# Reading a nanobody's interface with MacA

The target is MacA, the macrolide-specific efflux protein of Salmonella enterica, shown here as a stretch that may be a single domain. MacA is the periplasmic adaptor of a pump that drives macrolides out of the cell.

Target sequence: MLIIPLAALGEPVGGNRYKVALLRNGEKREREVVIGERNDTDVEVVKGLEAGDEVIIGESRPGATP

The binder is a nanobody, a single antibody domain that meets its target mainly through its CDR loops. We number both chains sequentially as shown, not by an antibody scheme.

Starting nanobody: DVQLVESGGGLVHPGGSLRLSCAASGRTSSLYAVGWFRQAPGKDREFVAAINLVSGIRYYADSVQGRFTISRDNDKNSVYLQMNSLKPEDTAVYYCAASRSPDAVYEPEAYDYWGRGTQVTVSS

This is the structural model for those sequences.
Amino acid sequence: MLIIPLAALGEPVGGNRYKVALLRNGEKREREVVIGERNDTDVEVVKGLEAGDEVIIGESRPGATP
Amino acid sequence: DVQLVESGGGLVHPGGSLRLSCAASGRTSSLYAVGWFRQAPGKDREFVAAINLVSGIRYYADSVQGRFTISRDNDKNSVYLQMNSLKPEDTAVYYCAASRSPDAVYEPEAYDYWGRGTQVTVSS
Repeated sequence: MLIIPLAALGEPVGGNRYKVALLRNGEKREREVVIGERNDTDVEVVKGLEAGDEVIIGESRPGATP
Repeated sequence: DVQLVESGGGLVHPGGSLRLSCAASGRTSSLYAVGWFRQAPGKDREFVAAINLVSGIRYYADSVQGRFTISRDNDKNSVYLQMNSLKPEDTAVYYCAASRSPDAVYEPEAYDYWGRGTQVTVSS
């Protein structure tokens, strides 16, 4: 079960889907994740991330939506 | 208890590289995360990078992504921060921190143990 900070979630896509900024071979890329349970600081990721992934927090997108 | 000792700081010209080490000792099997934070004079402590020791997921602040890489020793006694393409704005005291909880790894308040810090100065 993978848990990441809420701050790592980017734009909502709809439903329980969000964009997350990742690094692949040193290059920033966006990937769609499906989230599950959450609390005030962290959220479960059901699909879209794997152990060992590199996640960017505080991506350059302005904080347009909570 | 857990003790953290940072090393590898120093003075470097812009564009240079440094590798910071964080050596952990004591009851390290209880740790879930190790993170690096930095504090420049007159500023609040800022998140730099972290690694979740259980999932292996690594986290980077946007300001350092692509330039800094966090890694760990397979024995989990040490965590490293490779800093490339250093800029004057990277000048700060860098702190290693460790947490017994998987919560909010980008927040200083999530960390239970702190090193004394190591100075990194990037200057022409």

Everything said here about structure and binding is computed by structure prediction; nobody has measured it.

## The site and the starting contacts

What does the nanobody meet on MacA? Partly grease: strand residues L2, I3, I4 and P5, with V55, I56 and I57 beside them. Partly charge: loop residues D42 and D53, the acid E54, and the base K28.

In the starting model, CDR2 does much of the work. Binder S55 and R58 make backbone hydrogen bonds to the target, R58 also forms a salt bridge with target E54, and binder I57 and Y59 cover the greasy strands. Framework residues help: F47 lies against target I57, Y60 bonds to E54, D62 pairs with K28, and Q65 rests on I56. From CDR3, Y106 covers P5, A7 and target I57, A104 meets T41 and D42, and D103 sits close to D42, acid near acid.

Each mutant is compared with the parent sequence, meaning the best design so far. A mutation is carried forward only if it is predicted to improve on that parent.

## CDR3 at 106, CDR2 at 55

Q: Y106 sits in CDR3. Would you expect Y106W to loosen this binder's hold on the target?

A: Yes, the hold is predicted to loosen, so the parent sequence stays as it was. Y106 covers P5, A7 and target I57. For W106 the model settles on no dependable placement, so we can't list what replaces those contacts. Tryptophan is also aromatic but bulkier, and the extra size may be the difficulty.

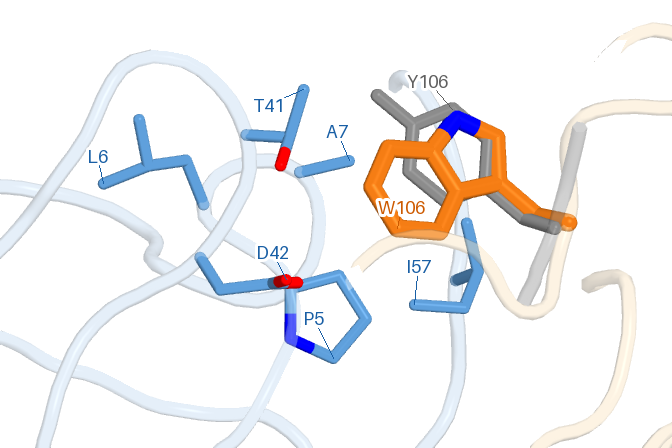
Close-up of Y106W, with the old side chain in gray, the new one in orange and target residues P5, L6, A7, T41, D42 and I57 in blue. Here and below, any dashes link polar atoms that lie close in one sampled model; only those that persist from model to model count as bonds in the text.

Q: Now CDR2. I'd be grateful if someone could tell me whether the S55Y mutant is predicted to lose or gain affinity relative to the parent sequence.

A: It is predicted to lose affinity, and S55 stays. In the parent, S55 shares a backbone-to-backbone hydrogen bond with G52. The model gives no trustworthy position for Y55, so that bond can't be confirmed. Serine is small and tyrosine is large, so crowding is a reasonable inference.

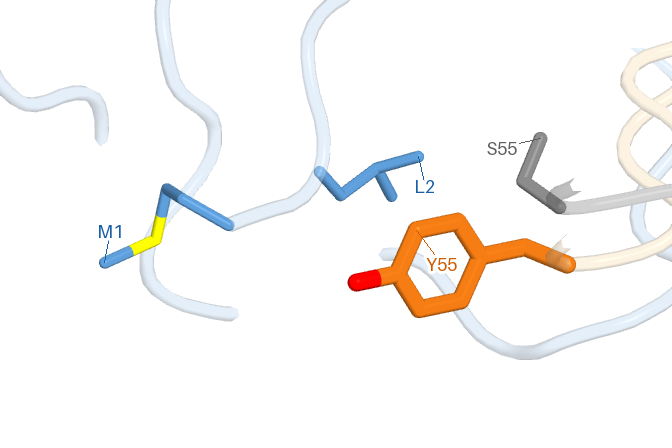
Close-up of S55Y, with target residues M1 and L2 drawn.

Q: True or false: compared with the parent sequence, S55D changes predicted binding to the target very little.

A: False; predicted binding deteriorates, and by a large margin. The mutation is dropped. The G52 backbone bond is again the contact at stake, and D55 has no reliable modelled placement. Aspartate is not much larger than serine, but it is charged, and this part of MacA already carries acids such as D53 and E54. Repulsion may contribute.

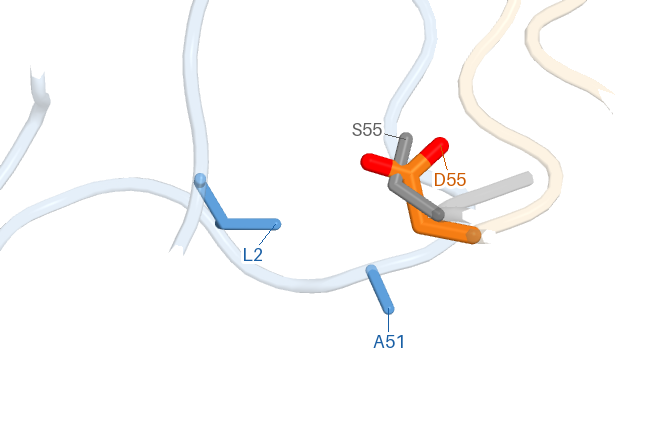
Close-up of S55D, with the variant laid onto the earlier design's pose and target residues L2 and A51 drawn.

## The D42 side, and the middle of CDR2

Q: D103, in CDR3, sits near target D42. Does D103N improve predicted binding, or is it a liability?

A: Neither; it is predicted to be about neutral, and the parent sequence keeps D103. The contacts do change. N103 now hydrogen-bonds to D42 and lies against it, and binder V105 picks up P5. In exchange, A104 gives up both T41 and its backbone hydrogen bond to D42. The like charges are gone, but the gains and losses may roughly cancel.

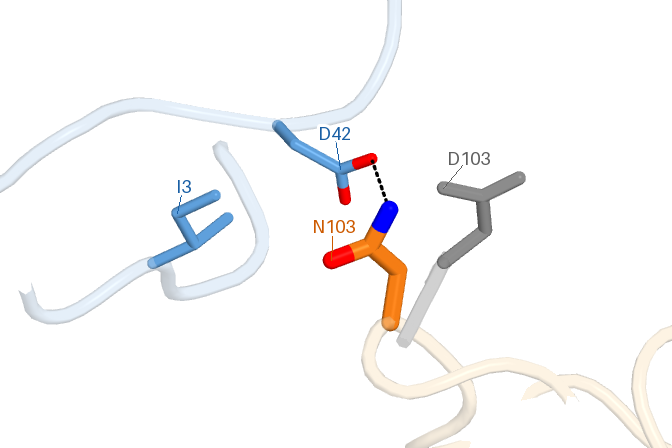
Close-up of D103N, with target residues I3 and D42 drawn.

Q: Evaluate the effect of S55V on the binder's predicted affinity for the target.

A: Predicted affinity decreases, and the mutation is not kept. S55 offers its backbone bond to G52; V55 has no clear modelled position. Valine is uncharged and only modestly bigger than serine, so charge can't be the whole story at this position. Perhaps a greasy, branched side chain is simply unwelcome here.

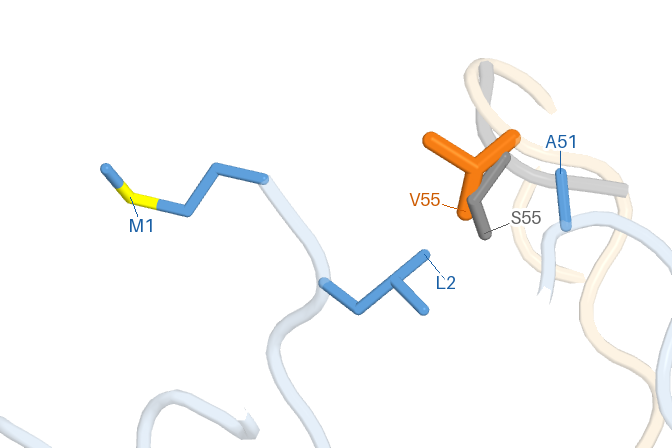
Close-up of S55V, with target residues M1, L2 and A51 drawn.

Q: Would you expect S55R to loosen this binder's hold on the target?

A: Yes, it is predicted to loosen, and S55 remains. If an acid does badly here, might a base do well beside those target acids? Not according to the model, which finds no dependable placement for R55 either. Arginine is long as well as charged, and its size may outweigh any attraction.

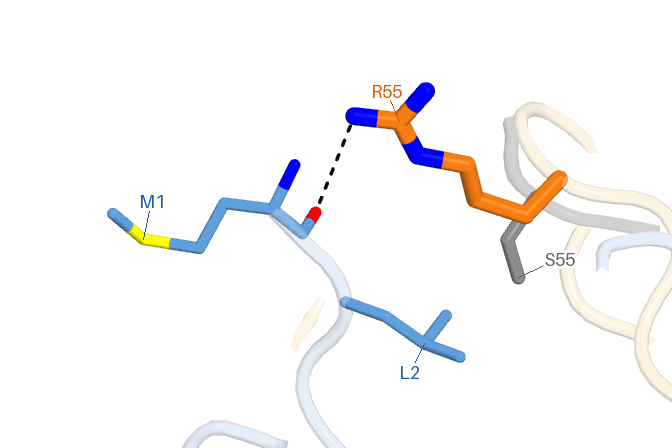
Close-up of S55R, with target residues M1 and L2 drawn.

Q: R58 is also in CDR2. Does the R58A mutant lose or gain predicted affinity relative to the parent sequence?

A: It loses a great deal of predicted affinity, so R58 stays. R58 makes backbone hydrogen bonds with D53 and V55, and its side chain lies along E54 in a salt bridge. Alanine has no charge to offer E54, which is the likeliest reason for the loss. The model places A58 too poorly to say whether the backbone bonds survive.

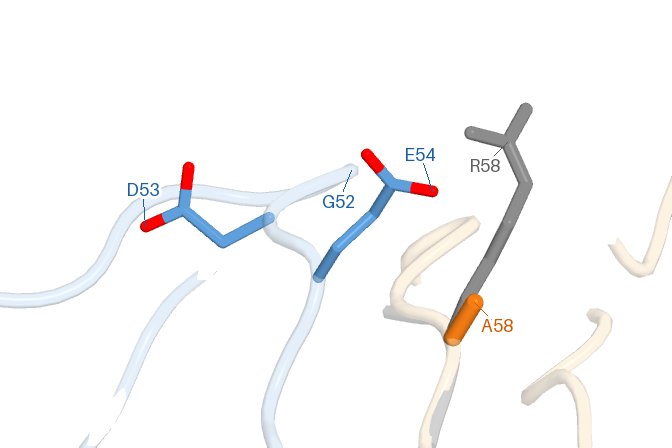
Close-up of R58A, with the variant laid onto the earlier design's pose and target residues G52, D53 and E54 drawn.

## CDR3 at 106 and 107, with CDR2 at 56

Q: True or false: compared with the parent sequence, Y106K changes predicted binding very little.

A: False; predicted binding deteriorates, and Y106 stays. The tyrosine covers P5, A7 and target I57, a largely greasy patch. K106 gets no reliable position. A long, positively charged chain is a poor substitute for an aromatic ring on such a surface, which may be why it fails.

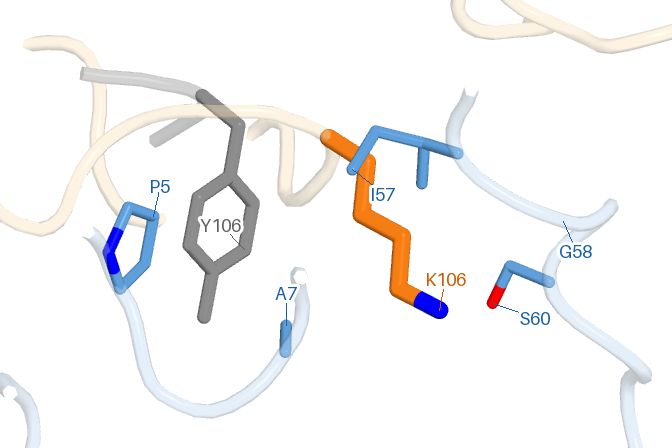
Close-up of Y106K, with target residues P5, A7, I57, G58 and S60 drawn.

Q: G56 lies between S55 and I57 in CDR2. Does G56N improve predicted binding, or is it a liability?

A: Neither; it is predicted to be about neutral, and G56 is retained. Glycine makes only slight contact with G52 and D53, and N56 does the same. The added polar side chain finds no new partner in the model, which fits the flat result.

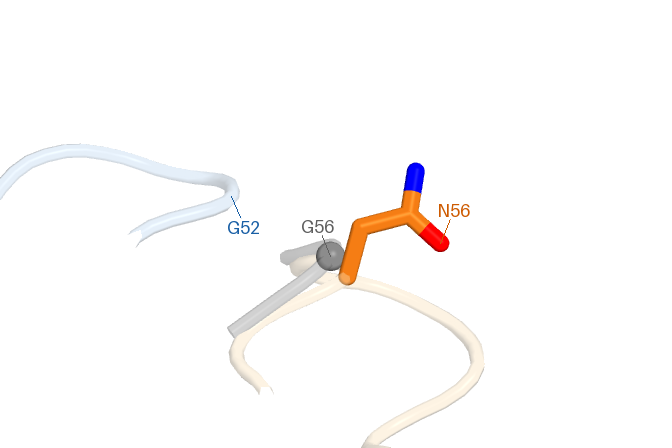
Close-up of G56N, with target residue G52 drawn.

Q: E107 has no steady contact with MacA. Evaluate the effect of E107R on the binder's predicted affinity for the target.

A: Predicted affinity increases, and R107 joins the parent sequence. The visible change is small: R107 just grazes T41. That contact hardly explains the gain. Exchanging a negative charge for a positive one may suit a site with several acids, but no specific salt bridge appears to prove it.

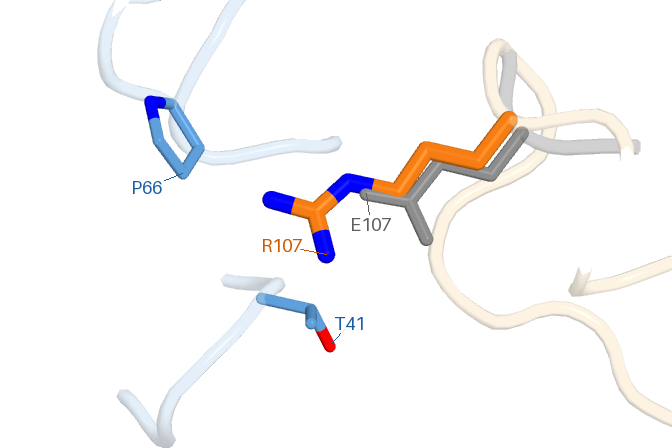
Close-up of E107R, with target residues T41 and P66 drawn.

Q: With R107 in place, would you expect Y106D to loosen this binder's hold on the target?

A: No, it is predicted to tighten it, by a large margin. D106 is carried forward beside R107. Yet D106 keeps only P5, giving up A7 and target I57. Elsewhere, binder I57 gains V55, and R107 now lies properly against T41. Aspartate is shorter than tyrosine, tryptophan or lysine, so less bulk may help here, though these contacts don't fully account for so large a gain.

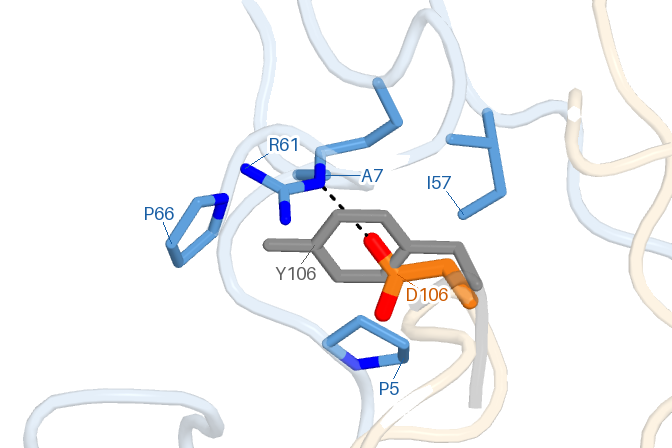
Close-up of Y106D, with target residues P5, A7, I57, R61 and P66 drawn.

## CDR2 against the greasy strands

Q: Does the Y59D mutant lose or gain predicted affinity relative to the parent sequence?

A: It loses a great deal of predicted affinity, and Y59 stays. Y59 lies across I4, P5, V55 and target I57, four greasy partners at once. D59 has no dependable modelled placement. A small charged side chain can't replace an aromatic one there, which probably explains the loss.

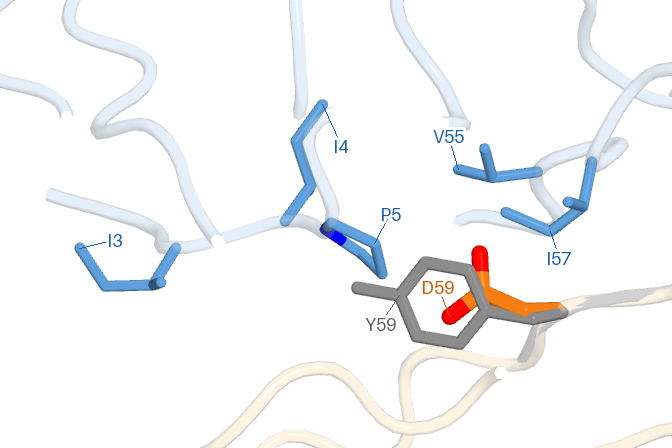
Close-up of Y59D, with the variant laid onto the earlier design's pose and target residues I3, I4, P5, V55 and I57 drawn.

Q: True or false: compared with the parent sequence, the binder mutation I57N changes predicted binding very little.

A: False; predicted binding deteriorates badly, and binder I57 is kept. It rests against L2 and V55. N57 has no clear position in the model. Asparagine is polar where the partners are greasy, so a mismatch in polarity is the natural inference.

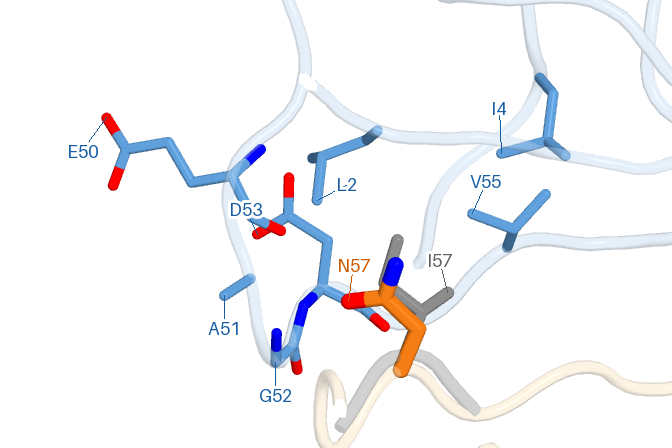
Close-up of I57N, with the variant laid onto the earlier design's pose and target residues L2, I4, E50, A51, G52, D53 and V55 drawn.

Q: Does G56A improve predicted binding, or is it a liability?

A: It's a liability, and a large one by prediction, so G56 stays. Locally nothing changes: A56 has the same faint contact with G52 and D53. The losses are in CDR3, where A104 lets go of T41 and D42, and D106 lets go of P5. Why does one methyl group matter so much when the larger asparagine was neutral in an earlier parent? The contacts don't tell us.

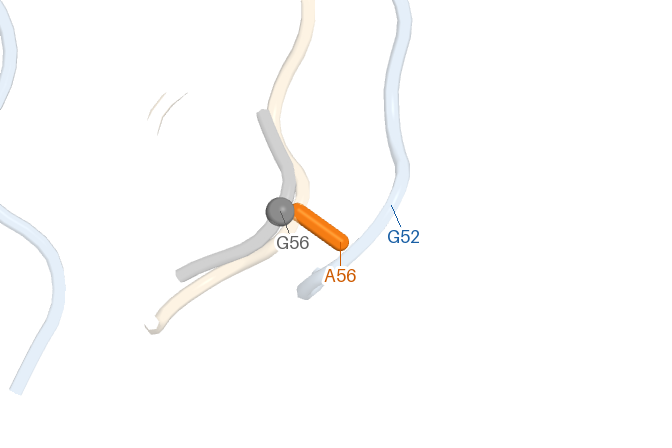
Close-up of G56A, with target residue G52 drawn.

## D42 once more, then CDR2

Q: Evaluate the effect of D103L on the binder's predicted affinity for the target.

A: Predicted affinity increases, and L103 joins D106 and R107 in the parent sequence. D103 lay against D42, acid to acid. L103 still lies against D42 and adds I3. Asparagine also removed the charge, without benefit in an earlier parent, so the greasy contact with I3 may be what helps.

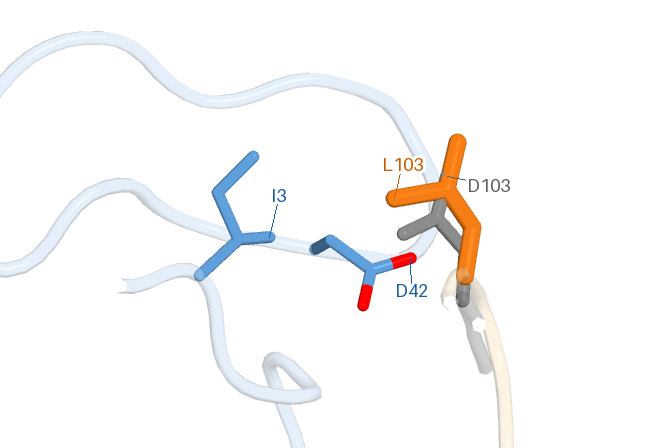
Close-up of D103L, with target residues I3 and D42 drawn.

Q: Would you expect S55M to loosen this binder's hold on the target?

A: Yes, it is predicted to loosen greatly, and S55 remains. Here the model does show the new residue: M55 keeps the G52 backbone bond and adds L2 and A51, while V105 gains P5. But binder I57 loses V55, and Y59 loses its hydrogen bond to the backbone of I3. The larger side chain may be disturbing better-placed neighbours.

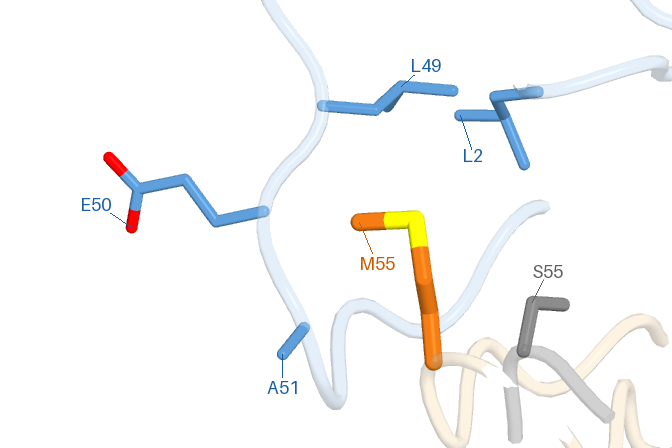
Close-up of S55M, with target residues L2, L49, E50 and A51 drawn.

Q: Does the R58T mutant lose or gain predicted affinity relative to the parent sequence?

A: It loses a great deal, by prediction, and R58 stays. Threonine is polar, but it has no charge to pair with E54, just like alanine. The model offers no reliable placement for T58. Polarity alone seems not to be enough.

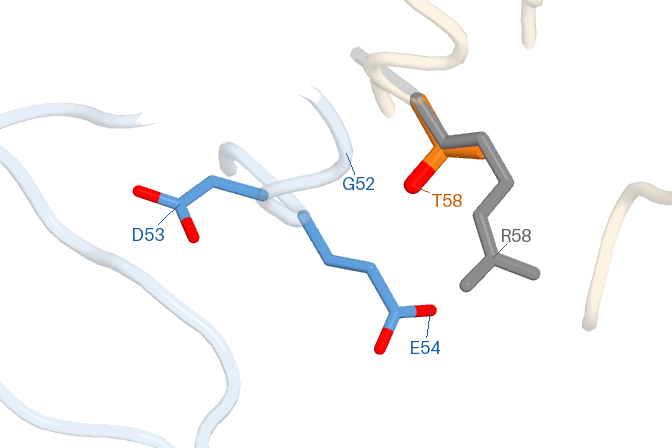
Close-up of R58T, with the variant laid onto the earlier design's pose and target residues G52, D53 and E54 drawn.

Q: True or false: in the current parent sequence, S55Y changes predicted binding very little.

A: False; predicted binding deteriorates greatly, and S55 stays. Y55 keeps the G52 backbone bond, lies against M1 and L2, and hydrogen-bonds through its side chain to the backbone of M1. Still, binder I57 loses V55. As with methionine, new contacts at 55 don't make up for the predicted loss, and bulk is the likely problem.

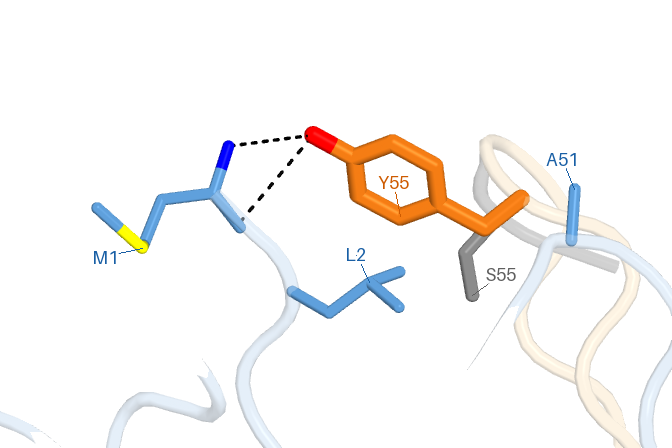
Close-up of S55Y, with target residues M1, L2 and A51 drawn.

## The best design

The best design carries three mutations, D103L/Y106D/E107R, and is predicted to bind far better than the starting nanobody. Its CDR2 is unchanged.

Best sequence: DVQLVESGGGLVHPGGSLRLSCAASGRTSSLYAVGWFRQAPGKDREFVAAINLVSGIRYYADSVQGRFTISRDNDKNSVYLQMNSLKPEDTAVYYCAASRSPLAVDRPEAYDYWGRGTQVTVSS

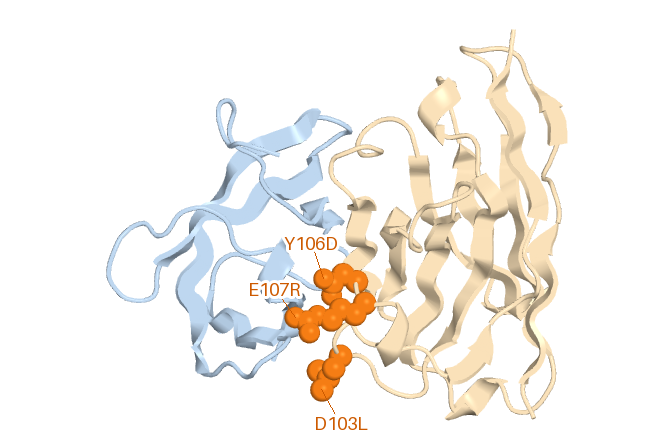
The whole final complex, with the target in pale blue, the binder in pale orange and the side chains that differ from the start as orange spheres.

## What this target wants from a binder

Which positions carry the interface? The predictions point first to CDR2. They favor a large aromatic at 59 and a greasy side chain at 57, both facing MacA's greasy strands. At 58 they favor arginine, whose charge answers E54; neither alanine nor threonine can do that.

At 55 they favor serine. Acidic, basic, greasy and aromatic replacements all lose, even when the backbone bond to G52 survives. At 56, glycine is the safe choice: asparagine was neutral, alanine costly, and the reason is unclear.

In CDR3, the predictions favor leucine at 103, near I3 and D42, over an acid facing an acid. At 106 they favor aspartate over tyrosine, with tryptophan and lysine worse than tyrosine. Those two were tried before R107 was present, so the comparison is not perfectly clean. At 107 they favor arginine over glutamate, though its contact with T41 is modest.

What should a designer avoid? Polar or acidic substitutes where CDR2 covers grease, loss of the positive charge facing E54, and bulk at 55. And don't simply count contacts: some mutants gain new ones and are still predicted to bind worse.